# Mutating a nanobody against a ribonuclease H-like protein

The target was a ribonuclease H-like protein from Amniota, possibly a single domain of it.

Target sequence: MYCSDAPKETLVTPPEKSPIQEGKYPIPEDAWYTDGSSKGNPSKWRAIAYHPSTETIWFDERDGQSSQWAELRAVWMVITKEPGDGILNICTDSWAMYQGLTLWIAQWATQEWTIHARPIWGKDMWLDIWNTVKHRTVCLYHVSGHQPLQSPGNDEADTLA

Starting nanobody, numbered sequentially rather than by an antibody scheme: QVQLQESGGGLVQAGGSLRLSCTASGRTSSIFLMGWFRQAPGKDREFVAAINLVFGHTDNAGSVKGRFTISRDNAKNTVYLQMNSLKPEDTAVYYCAAIVLKEEFTLKEYDYWGQGTQVTVSS

Structure prediction before any mutation:
Amino acid sequence: MYCSDAPKETLVTPPEKSPIQEGKYPIPEDAWYTDGSSKGNPSKWRAIAYHPSTETIWFDERDGQSSQWAELRAVWMVITKEPGDGILNICTDSWAMYQGLTLWIAQWATQEWTIHARPIWGKDMWLDIWNTVKHRTVCLYHVSGHQPLQSPGNDEADTLA
Amino acid sequence: QVQLQESGGGLVQAGGSLRLSCTASGRTSSIFLMGWFRQAPGKDREFVAAINLVFGHTDNAGSVKGRFTISRDNAKNTVYLQMNSLKPEDTAVYYCAAIVLKEEFTLKEYDYWGQGTQVTVSS
């Protein structure tokens, strides 16, 4: 691929801005926490969305998936299932999810959710997220798994790779 | 199926310390929240502390805040309650409890309970 030349007309441009905003610390008490993991033999991926102030939990579990897919599912559940129209604060410990939501989602939208004429990984969920965040303010926080814990945590650095 | 086993109870003088342990076995990967409750003779069971095993958040009852600390060791499937500055009113049977992830659950109803361990604080 030789798209290194960026014409003034933006064929190879920086990504357009995502409508999802980067959150500023401290994290509001009205925030959702998301986790995605795939554990055990036989393995199940597991998406969790948790809102401490209302003690609301949404949970989805599926055979044969990856933790990266589960991370996306957890964010998707908050964005598509939370019924209000106020500010939606979401925390993730995945840098790859944080970057996908705050940086790359807009570029994928302009490319009609394809890379090399194939759908991006997770297209249906990314599309649902995009269609919601066009109409709703979402603030995203990257959280360390170690800061809320009293002991050295089981939360390692998260990656989509 | 989760089984919970408490240990570490005993007799201690006021102002002393104890550490309770709760070891989980069975389908421990399904555990979302673990907590400690206590019941003194003639009283209702009351919440003491809880730790969220997914997100690491902790919560303590006001009566024990600053004196009791809940923590976990994931490798051992064990949750600890460090009890410092113990008072006679802390005398109770202490129970470990767990909430597991399932399709229909609430954070108000614990799914599994241990047998309890006695803590006695003498004057």

All structures and binding outcomes here are predictions, with no experimental measurements behind them.

## Round 1: K102L

K102L, in the binder's CDR3 loop, was predicted to be very damaging, so the starting design remained the baseline. The lysine had only grazed target F59, yet the mutant could not be placed confidently on the target. So slight a contact did not explain so large a loss.

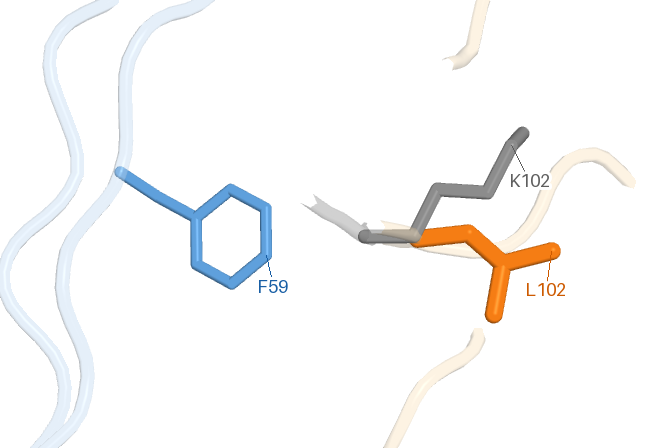
K102L beside target F59, with the old side chain gray, the new one orange and target residues blue. Throughout, dashed lines are the polar contacts of just the one model drawn; the text counts only contacts that most of the models share.

## Round 2: L101N

The CDR3 mutation L101N ranked far lower than the baseline and was discarded. Leucine had packed against target R46, I48 and F59, whereas asparagine yielded no reliable pose. A polar amide probably suited this largely hydrophobic patch poorly, since burying it costs hydrogen bonds to water.

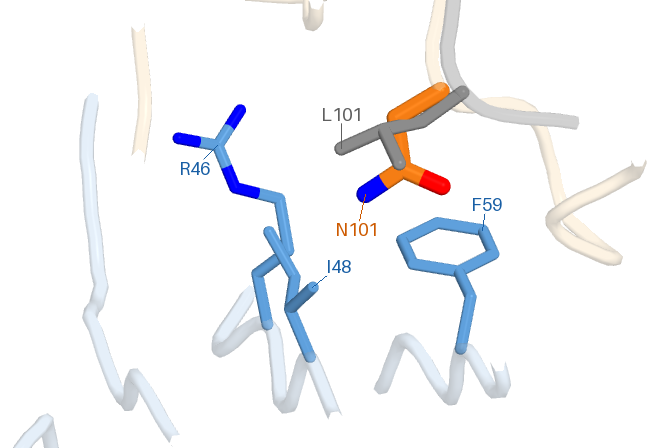
L101N laid onto the earlier pose, with target R46, I48 and F59.

## Round 3: H57I and F105L

Together, H57I in CDR2 and F105L in CDR3 were predicted to be tolerated, but brought no gain and were not kept. In a shifted pose, I57 retained histidine's contact with target Y33 and added Y50. L105 lay against target I57 as phenylalanine had, suggesting that this contact needed no aromatic ring.

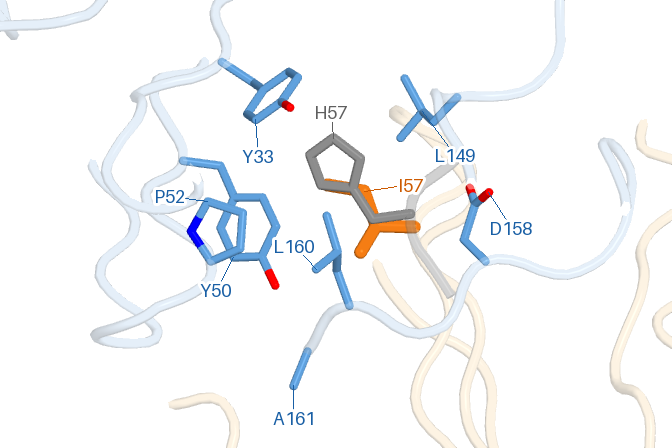
H57I with nearby target residues, including Y33 and Y50.

## Round 4: V54N and L107W

With V54N in CDR2 and L107W in CDR3, the nanobody was predicted to bind far worse, and the baseline stood. V54 had touched target D35 and I48, while L107 had met target Y50, E55 and I57. No dependable pose remained. Added polarity at 54 or bulk at 107 could have been responsible, but neither mutation was tried alone.

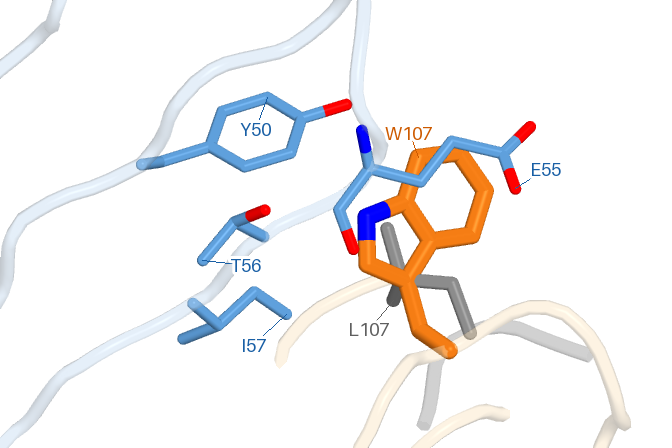
L107W with target Y50, E55, T56 and I57.

## Round 5: S29L

S29L, in CDR1, ranked level with the baseline and was not adopted. The backbone hydrogen bond to target R46 survived, as such bonds often do when a side chain changes. Leucine also reached target G40, apparently to little effect.

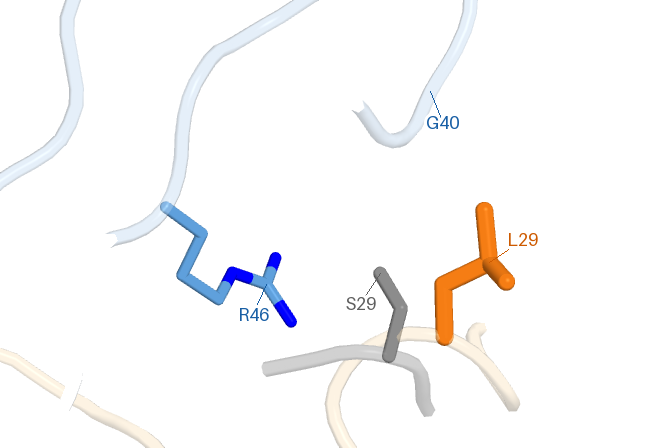
S29L with target G40 and R46.

## Round 6: F55L

F55L, in CDR2, was predicted to be severely damaging and was dropped. Phenylalanine had nestled against target Y33, T34, D35, I48 and Y50; with leucine, the complex could not be modelled confidently. Hydrophobicity alone seemed insufficient, perhaps because this tyrosine-lined site needed a broad, flat ring.

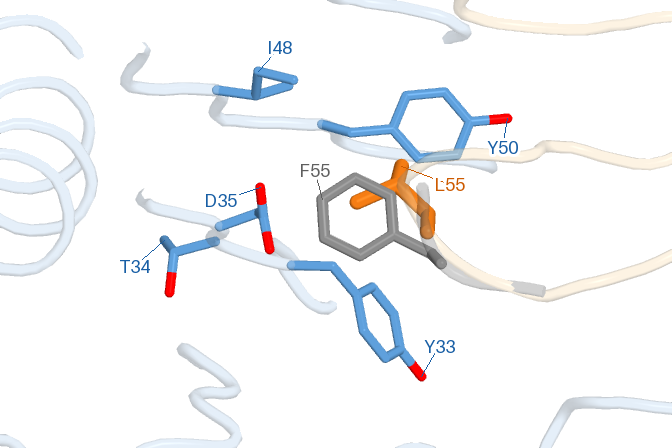
F55L laid onto the earlier pose, with target Y33, T34, D35, I48 and Y50.

## Round 7: E103R

E103R, in CDR3, was predicted to be advantageous and entered the baseline. Glutamate had made no consistent target contact. Arginine brushed target I57 and F59, and binder S29 gained packing against target K39. Reversing the charge may have mattered more than these contacts, because this target strand carries the acidic E55, D60 and E61.

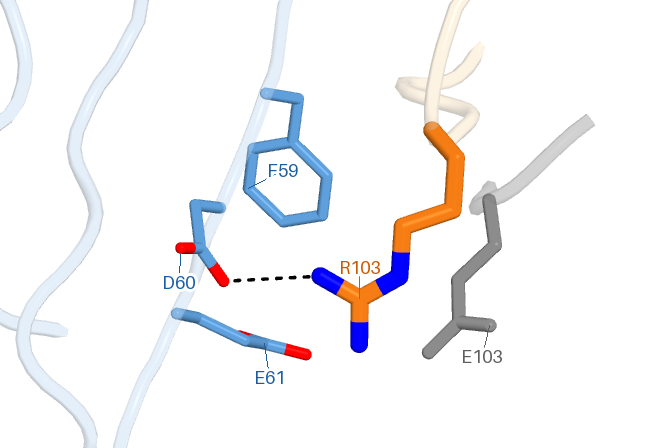
E103R with target F59, D60 and E61.

## Round 8: L107H

L107H was predicted to bind about as well as the new baseline, which stayed unchanged. Leucine had packed against target Y50, E55, I57 and P152 and shared a backbone hydrogen bond with E55. Histidine merely skimmed E55. The contacts did not explain why losing so much cost so little.

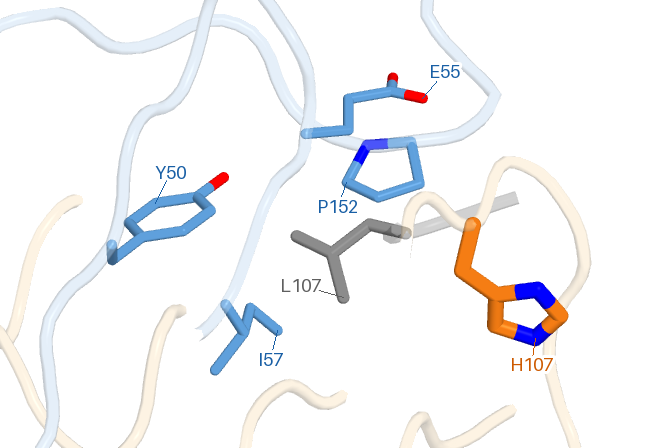
L107H with target Y50, E55, I57 and P152.

## Round 9: F55Y and Y110E

Combining F55Y with the CDR3 mutation Y110E ranked far lower, and neither was kept. F55 had occupied its site by target Y33, I48 and Y50, while Y110 had packed against target P152 and hydrogen-bonded to its backbone. The mutant had no trustworthy pose. A poorly accommodated hydroxyl at 55, or an acid replacing the ring at 110, could each have caused the loss.

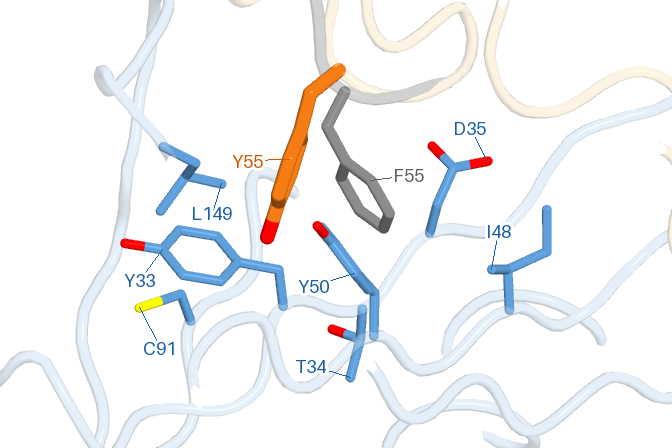
F55Y laid onto the earlier pose, with target residues including Y33, D35, I48 and Y50.

## Round 10: F105I

The F105I mutant was predicted to bind better and became the baseline. The pose shifted, and isoleucine kept the packing against target I57 but lost phenylalanine's backbone hydrogen bond to it. The contacts therefore offered no clear reason for the gain. Possibly the beta-branched isoleucine favored an extended loop beside the target strand.

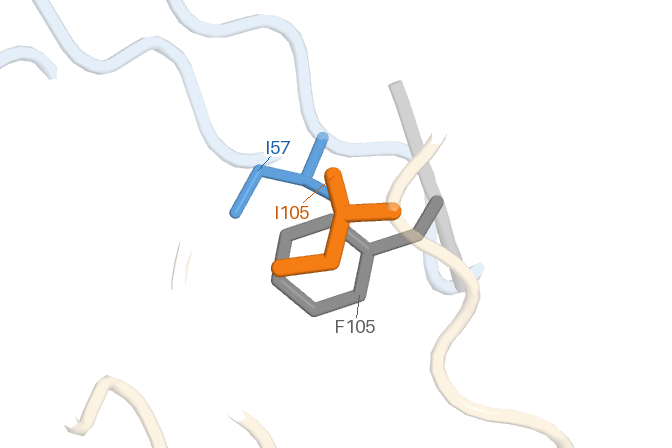
F105I with target I57.

## Round 11: T106I

T106I, in CDR3, ranked lower and was set aside. Neither residue made a persistent target contact, although the pose moved and binder H57 gained packing against target L149. Any cause was probably indirect, such as altered loop shape.

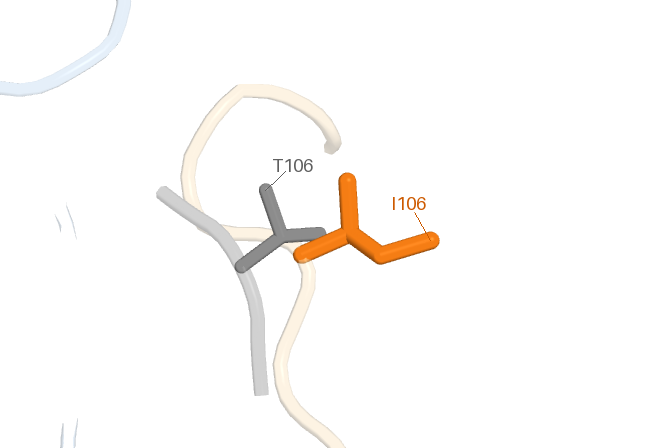
T106I, with the old binder laid onto the new pose and no target residue close enough to draw.

## Round 12: S29D and T106I

Pairing S29D with T106I was predicted to be damaging, so the baseline held. Aspartate preserved serine's packing against target K39 and backbone hydrogen bond to R46, and added a salt bridge to R46. In the shifted pose, I106 again lacked a steady partner. Since T106I alone had also ranked lower, the salt bridge apparently could not offset it.

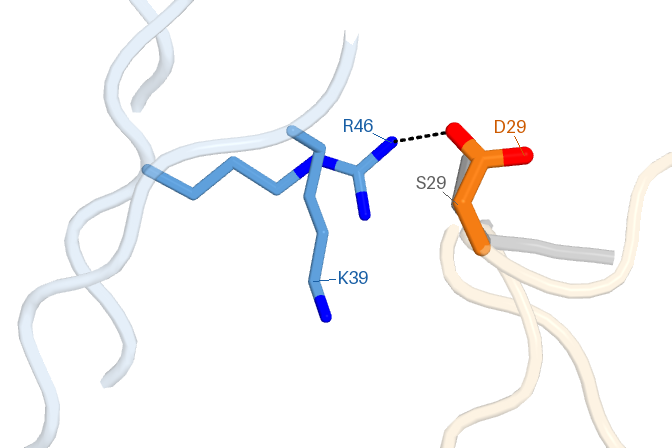
S29D with target K39 and R46.

## Round 13: E104G and L107V

The CDR3 pair E104G and L107V ranked higher, and both joined the baseline. E104 had lacked a stable contact, whereas G104 formed a backbone hydrogen bond with target F59. V107 kept leucine's packing against target E55 but lost Y50.

As the pose shifted, binder R103 hydrogen-bonded to the backbone of target E61, binder T106 paired backbones with target I57, and binder I105 moved from target I57 to W58. Binder S29 lost target K39. This pattern suggested that CDR3 had aligned along the target strand, as in a beta sheet. Glycine's flexibility, the removed charge or valine's strand preference might each have helped, but their effects were not separated.

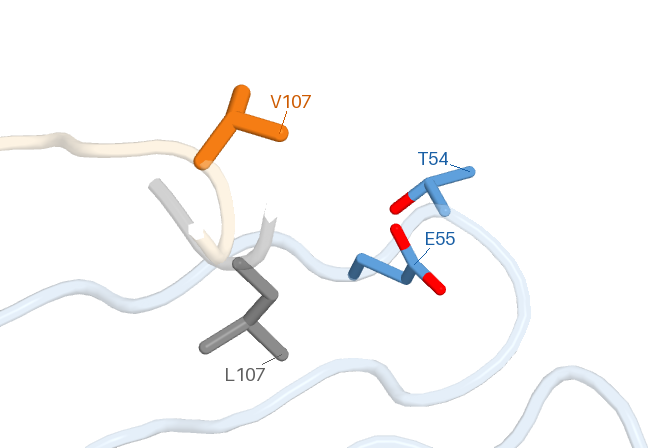
L107V with target T54 and E55, the old binder laid onto the new pose.

## Round 14: K108M

K108M, in CDR3, was predicted to be tolerated, without a gain to carry forward. The pose shifted, with methionine retaining the packing and backbone hydrogen bond to target E55. It lost lysine's salt bridge to E55 but reached target Y50 and I57, plausibly an even exchange.

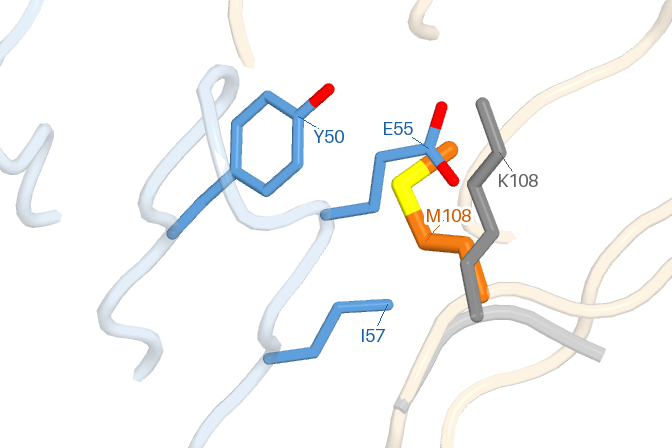
K108M with target Y50, E55 and I57.

## Round 15: G104S

G104S was predicted to bind far worse, so glycine stayed. The backbone hydrogen bond to target F59 vanished, and serine only lightly touched target I57 and W58. In the altered pose, binder R103, I105 and T106 lost their respective contacts with target E61, W58 and I57, although binder L101 gained target R46. Even a small side chain seemed to obstruct the strand pairing.

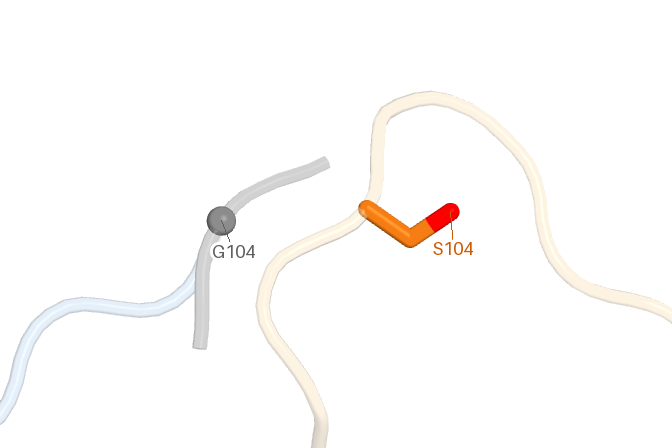
G104S, with the old binder laid onto the new pose and no target residue near enough to show.

## Round 16: T106L

T106L ranked lower and was not retained. Leucine kept the backbone hydrogen bond with target I57 and added packing there, but the pose moved and binder V107 lost target E55. As with isoleucine earlier, a larger hydrophobic residue may have disturbed the loop's placement.

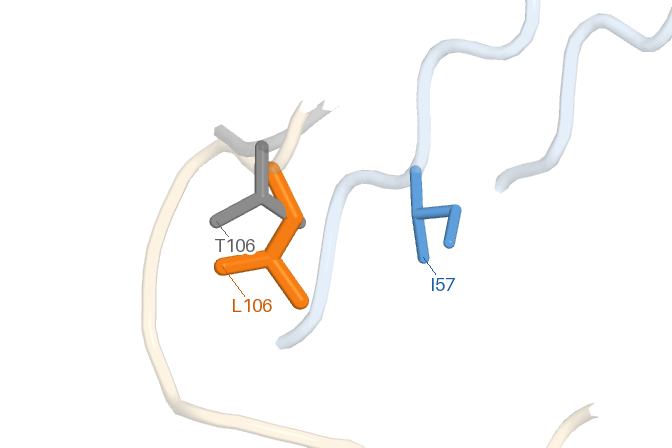
T106L with target I57.

## The final design: E103R, E104G, F105I and L107V

The best design came from round 13. It was predicted to bind far better than the start and had a confidently modelled interface.

Final sequence: QVQLQESGGGLVQAGGSLRLSCTASGRTSSIFLMGWFRQAPGKDREFVAAINLVFGHTDNAGSVKGRFTISRDNAKNTVYLQMNSLKPEDTAVYYCAAIVLKRGITVKEYDYWGQGTQVTVSS

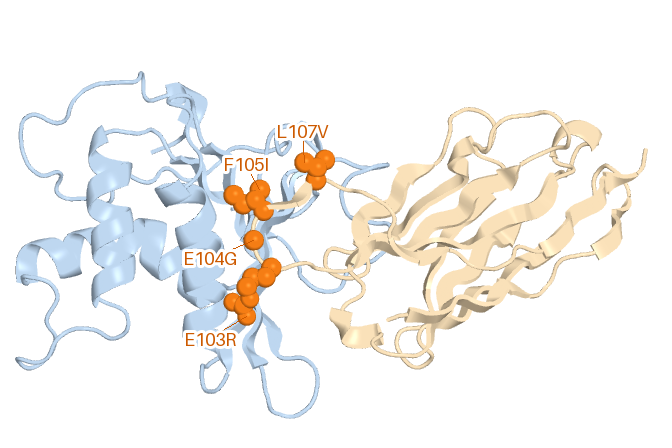
The final complex, with the target pale blue, the binder pale orange and side chains that differ from the start as orange spheres.

## What the predictions favored

The predictions favored keeping a hydrophobic core: binder F55 against target Y33, T34, D35, I48 and Y50, and binder L101 against target I48 and F59. Binder V54, F32 and H57 packed around this patch, while binder S29 made a backbone hydrogen bond to target R46 that survived both substitutions.

They also favored a CDR3 running along the target's E55–E61 strand, with binder G104, T106 and K108 pairing backbones with target F59, I57 and E55. Positive residues suited the acidic ends, where binder R103 formed a salt bridge with target D60 and binder K108 with target E55, although methionine served about equally at 108. Between them, the binder's beta-branched I105 and V107 rested against target W58 and E55.

The changes to avoid were trading the ring at binder position 55 for leucine, making 101 polar, giving 104 a side chain, placing larger hydrophobic residues at 106 and, for unclear reasons, K102L. V54N with L107W and F55Y with Y110E were disfavored as pairs. Extra contacts alone did not reliably improve predicted binding.